The starting design was a helical minibinder of 82 residues, modelled against the rat prolactin-inducible protein homolog. All structures and binding outcomes described here were computed, not measured.

Target sequence: QDNETIPQPLLFQLNVPSTPDENQEVDMSLTLQTQYKECLVVKAYLISNTPVDGGFNYIQTRCICNDHPTTLYWTFVVTQTLTFRIMVDIVKDKGICPNNVAVVPISGNRYFTDRTVYVN

Starting binder: GPTMEEIRRAYDEKADRVFRRAAEAGASLGDQAALRGLRRSMEDEVEHARDPRAALRILTRRLPLFLEVFRAAMRRRRRRRR

Here is the predicted structure of the unmutated complex.
């Protein structure tokens, strides 16, 4: 409901607090699970129009396999209302999955959704 | 070889030392948040490793990246943004 397309290879569970905590921090998580029997390599990252302090800018590359969900975390500082995009790309990077056994779908390799964190 | 428990304990001790050093040096709140988020992501990946060899392979990849974030935080502290 909160994104334009539900990706067929991946199931998403995104947790972004709507307001920062008492330390002006947002702890967000993204849980991914592949619907494929094979593993996927994903590259996840956040985009905004404004600079964001903390862990916002760190790109995370993970092997996503069918046997368990995978959770990625970002902790960053928000001092004014922030709208940002969460990006997940399925990529060909080597050295991420065991024995480099991973597939890349023919299409549908980029997913995104937007979130807003409100500061009073 | 080491057990999963031994690997986790060694990793936790190293990460805790990094956090203590960053806090004692007065690293910015943003830099400390970055270290916390990266630590949690590493913990998730290691927790789902199938055996100790896989866990060590993950840490060999992830720990250098975590330590580079720490070193960048220390460089910013020395350059005095407060």

Binder helix 2 lay across the target's strands, where its R36 and R40 formed salt bridges with target E25 and D27, and its D44 and E45 paired with target R62. Helix 3 leaned on target Y58 and I96. Each variant was made from, and compared with, the best design so far, called the reference.

## A34→S

Binder A34, in helix 2, rested against target G54. The predicted effect of A34→S was a large impairment, and it was discarded. The variant could not be placed reliably on the target, leaving no contacts to explain the loss.

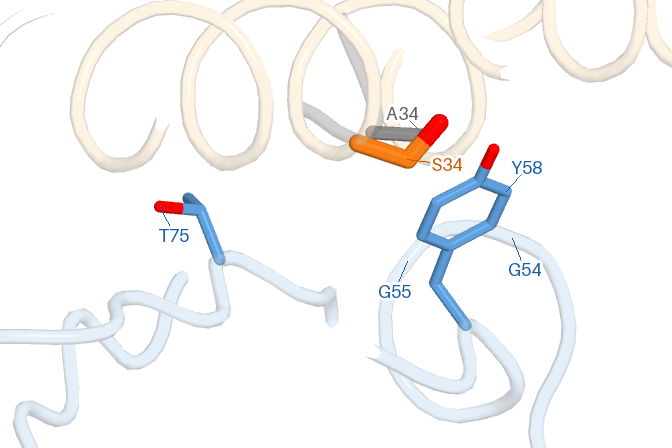
A34→S, with the old side chain gray, the new one orange, and target G54, G55, Y58 and T75 blue. Here and below, any dashes link polar atoms that lie close in one sampled model; the discussion ignores those that don't recur across predictions.

## D44→E

Besides pairing with target R62, binder D44 touched target T71 and hydrogen-bonded to its backbone. With D44→E applied, modelled binding was roughly maintained, and the reference stood. The longer acid kept these interactions and reached target Y73, suggesting room for extra length.

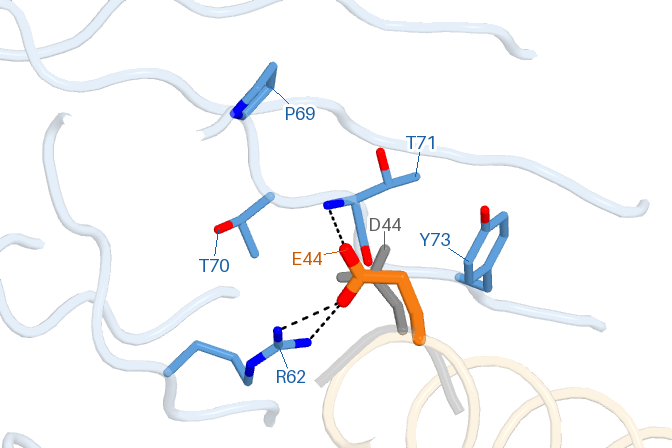
D44→E beside target R62, T71 and Y73.

## G30→A + V69→D

Binder G30 in helix 2 grazed the target loop around D53, and binder V69 in helix 3 lay against target Y58. Carrying G30→A + V69→D, the binder was predicted to bind worse than the reference, so neither was kept. A30 met target D53, while D69 stayed against Y58. Holding a carboxylate against an aromatic ring may have been costly, but the mutations were not tested separately.

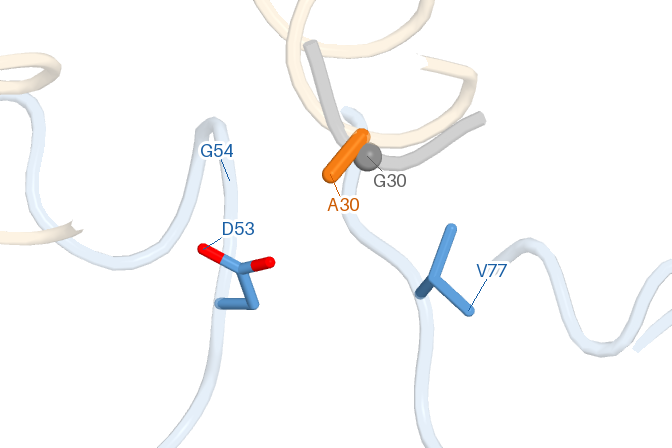
G30→A beside target D53, G54 and V77.

## A33→L

Binder A33 in helix 2 contacted target T75. After A33→L, the binder was expected to bind about as strongly, and alanine stayed. Leucine also reached target E25 and F76, but binder A34 left target G54, possibly offsetting the added packing.

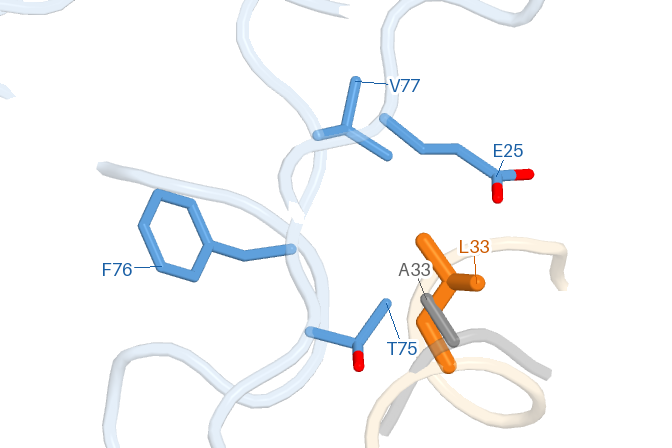
A33→L beside target E25, T75 and F76.

## L29→R

Binder L29, early in helix 2, only brushed target E25 and V77. The binder with L29→R slightly outbound the reference in the predictions and replaced it. Arginine hydrogen-bonded to target Q24, so a long polar side chain may have suited this polar patch.

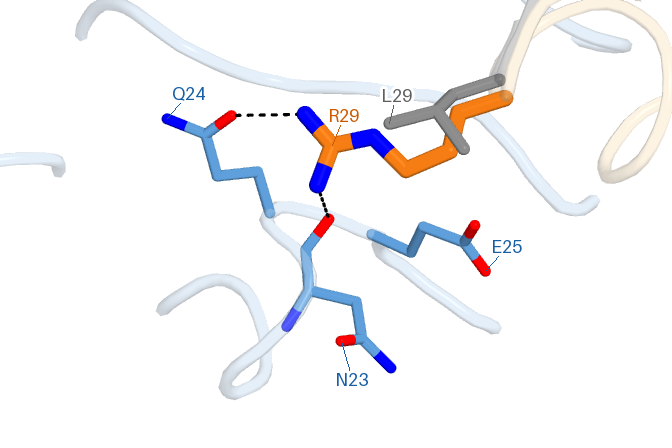
L29→R beside target N23, Q24 and E25.

## S41→H

Binder S41, midway along helix 2, hydrogen-bonded to target Q60 and the Y73 backbone, and through its own backbone to target R62. Predicted affinity for the S41→H variant went down, and serine was retained. The binder shifted, with histidine bonding to target D27 and lying against Y73. The ring was probably too bulky for serine's close polar network.

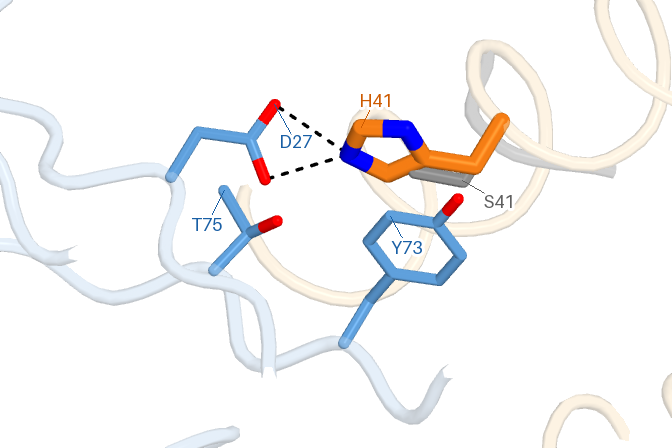
S41→H beside target D27, Y73 and T75, with the old binder laid onto the new pose.

## A34→S + A54→E

Binder A34 now touched target G54 and Y58, while binder A54 in helix 3 had no stable partner. The computed result of A34→S + A54→E was a large improvement, and the variant became the reference.

S34 hydrogen-bonded to the target G55 backbone and formed a main-chain bond with target T75. Nearby, binder S28 and the G30 backbone gained bonds to target D53, whereas E54 only skimmed target P98. A closer fit to the D53–G55 loop plausibly helped. Because A34→S alone had fared so badly in the starting design, its effect apparently depended on binder R29, E54 or both.

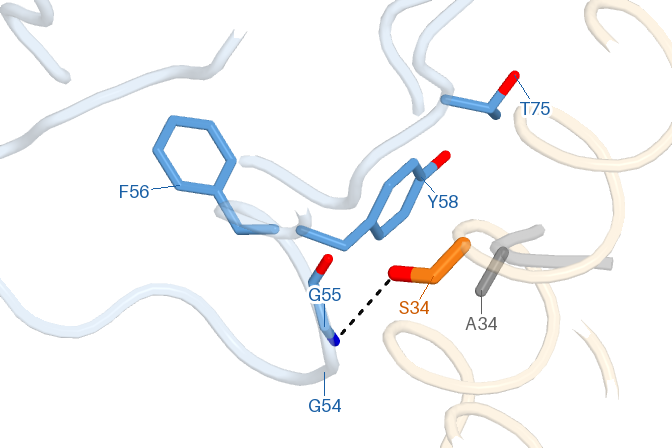
A34→S beside target G54, G55, Y58 and T75.

## S34→A

This mutation removed the hydroxyl of binder S34, which sat against target G55 and Y58, and left E54 in place. With S34→A applied, predicted binding was reduced, so serine stayed. Alanine touched only target G54, and the neighbouring hydrogen bonds to target D53 disappeared. Serine therefore contributed in this background, perhaps by positioning the start of helix 2.

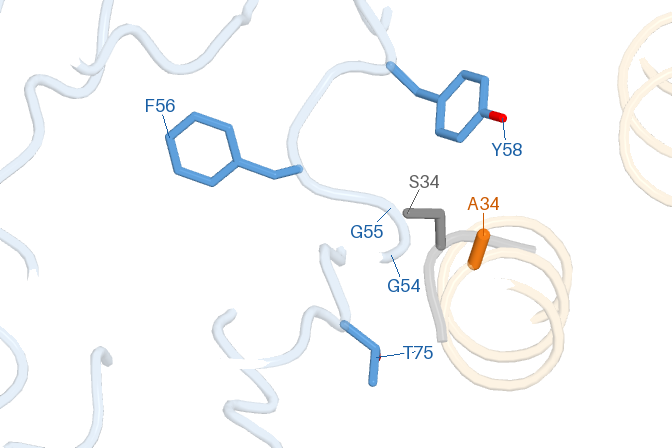
S34→A beside target G54, G55, Y58 and T75.

## R62→Q

Binder R62 in helix 3 hydrogen-bonded to target Q60. Carrying R62→Q, the binder was predicted to bind better and became the reference. Glutamine bonded to the target T61 backbone, and the backbone of binder S41 bonded to target R62. The binder's arginine had lain near that target arginine in the starting design, so a neutral side chain may have eased repulsion.

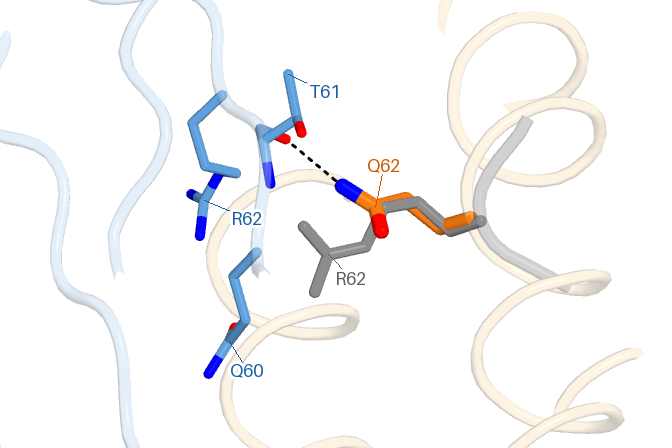
Binder R62→Q beside target Q60, T61 and R62.

## R50→N

Binder R50, in the loop after helix 2, formed a salt bridge with target D67. Mutated by R50→N, the binder was expected to bind about as strongly, and the reference was unchanged. Asparagine found no lasting partner. The lost bridge may have mattered little, or been offset by a new one between binder R29 and target E25.

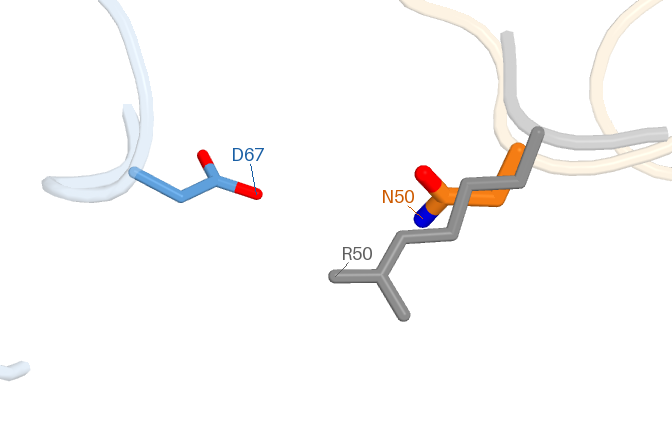
R50→N beside target D67.

## D44→W

Binder D44 still engaged target R62 and T71. The binder with D44→W roughly matched the reference in modelled binding and was not adopted. Tryptophan gave up the salt bridge and hydrogen bond but spread over target H68, P69, T70, T71 and Y73. Broad packing apparently compensated for the polar interactions.

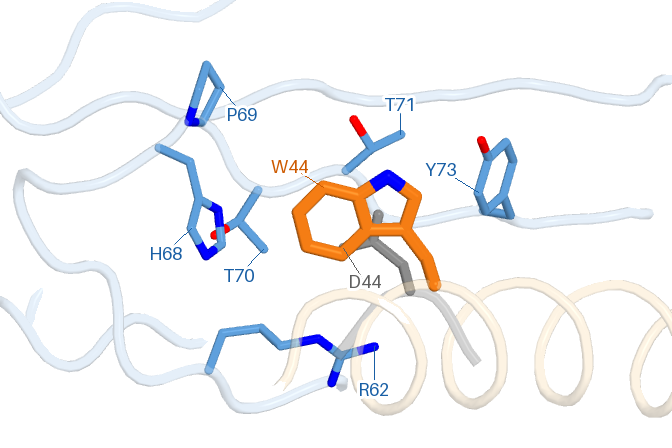
D44→W beside target R62, H68, P69, T70, T71 and Y73.

## A33→S

Binder A33 remained against target T75. Predicted affinity for the A33→S variant stayed about the same, and it was set aside. Serine kept that contact and hydrogen-bonded to target E25, but binder S34 lost its bond to target G55, possibly an even trade.

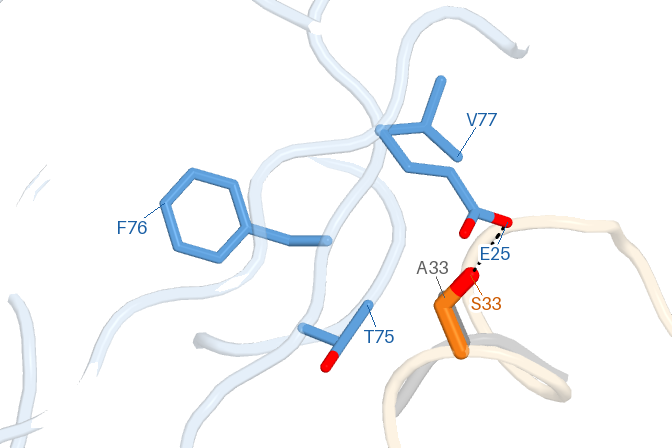
A33→S beside target E25 and T75.

## M42→I

Binder M42 in helix 2 made no persistent target contact. M42→I gave a slight predicted improvement and was carried into the reference. Isoleucine did not engage the target either, so contacts did not explain the gain. Altered packing within the binder was one possibility.

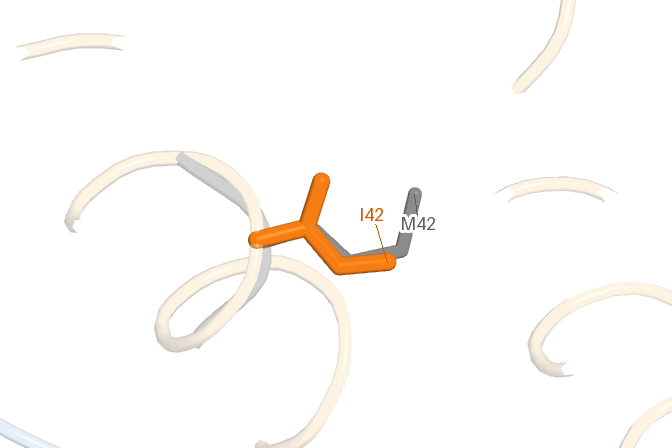
M42→I, with no target residue near enough to draw.

## Q32→R + R77→A

Neither binder Q32 in helix 2 nor R77 in helix 3 had a steady target partner. With Q32→R + R77→A applied, computed binding was essentially maintained, and both were dropped. The new residues also stayed off the interface and net charge was unchanged, consistent with little effect.

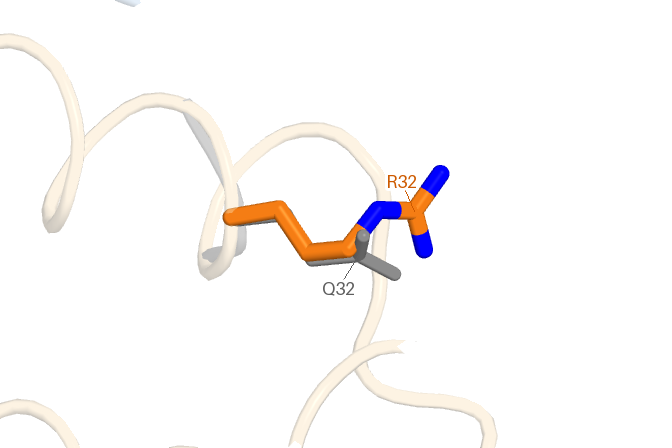
Q32→R, with no target residue close enough to show.

## A25→G

Binder A25 lay in helix 1, outside the interface. Carrying A25→G, the binder was predicted to bind like the reference, which was retained. Glycine made no stable target contact, and any loosening of the helix seemed to be tolerated.

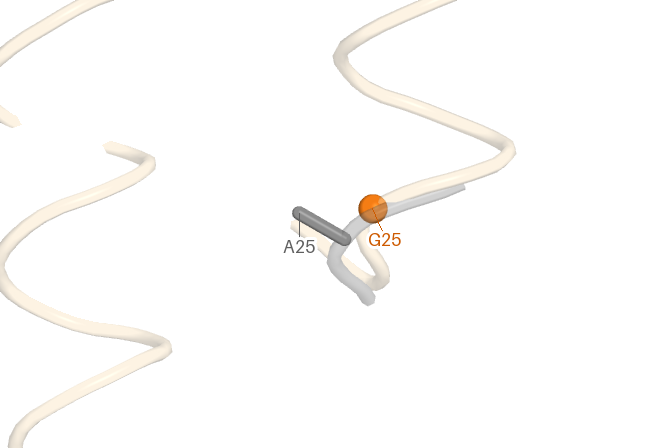
A25→G, with no target residue within drawing range.

## E13→R

Binder E13, also in helix 1, did not engage the target. After E13→R, the binder was expected to bind about as tightly, and glutamate stayed. Arginine likewise had no target partner, probably explaining why the charge reversal mattered so little.

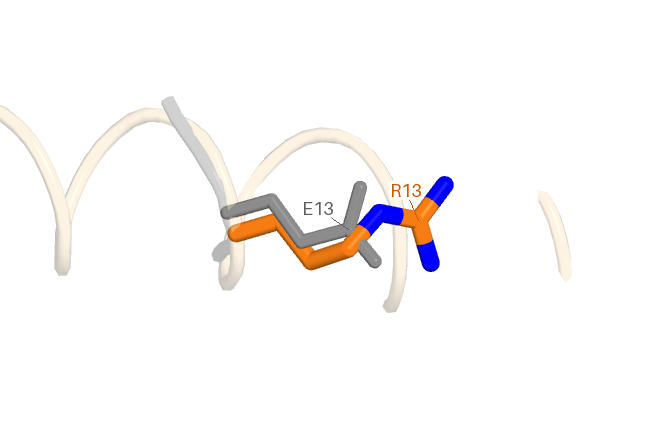
E13→R, with no target residue close enough to appear.

## R29→L

Binder R29 now hydrogen-bonded to target Q24 and the N23 backbone and rested on target V77. The binder with R29→L approximately matched the reference in predicted binding, and arginine was kept. Leucine made only glancing contact with target E25, D53 and V77. Arginine's bonds thus appeared dispensable in this background, in keeping with its merely slight earlier advantage.

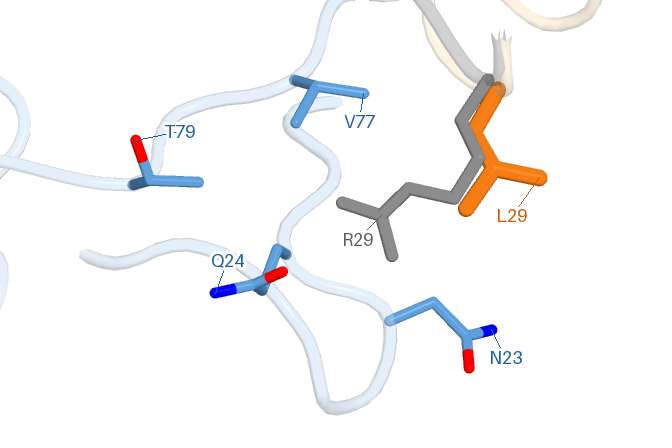
R29→L beside target N23, Q24 and V77.

## Final design and target preferences

The best design carried L29→R + A34→S + M42→I + A54→E + R62→Q. It was predicted to bind far better than the start, with a confidently modelled interface.

Final binder: GPTMEEIRRAYDEKADRVFRRAAEAGASRGDQASLRGLRRSIEDEVEHARDPREALRILTRQLPLFLEVFRAAMRRRRRRRR

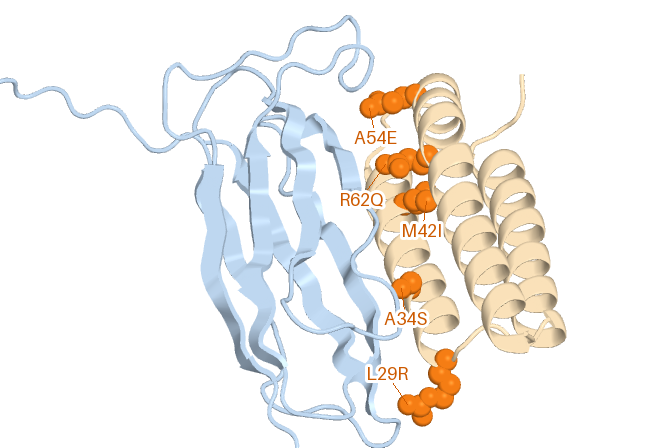
The final complex, with the target pale blue, the binder pale orange and the side chains that differ from the start as orange spheres.

The predictions favored an interface carried by helix 2, with small polar side chains at binder positions 34 and 41. S41 linked target Q60, R62 and Y73. S34 sat against target G54 in the final model, while binder S28 and G30 bonded to target D53, although serine at 34 was favored only with R29 and E54 already present. In helix 3, neutral glutamine was preferred to arginine at position 62, near target R62. Binder L38 and V69 covered target Y58, and binder R36 and E45 paired with target E25 and R62, but none of these was varied alone.

Binder position 44 accepted either an acid or a large aromatic, position 33 accepted alanine, serine or leucine, and the preferences for R29 and I42 were slight at most. The predictions argued against bulky histidine at 41, a return to alanine at 34 in the improved background, and alanine at 30 combined with aspartate at 69. Extra contacts alone did not reliably raise predicted affinity.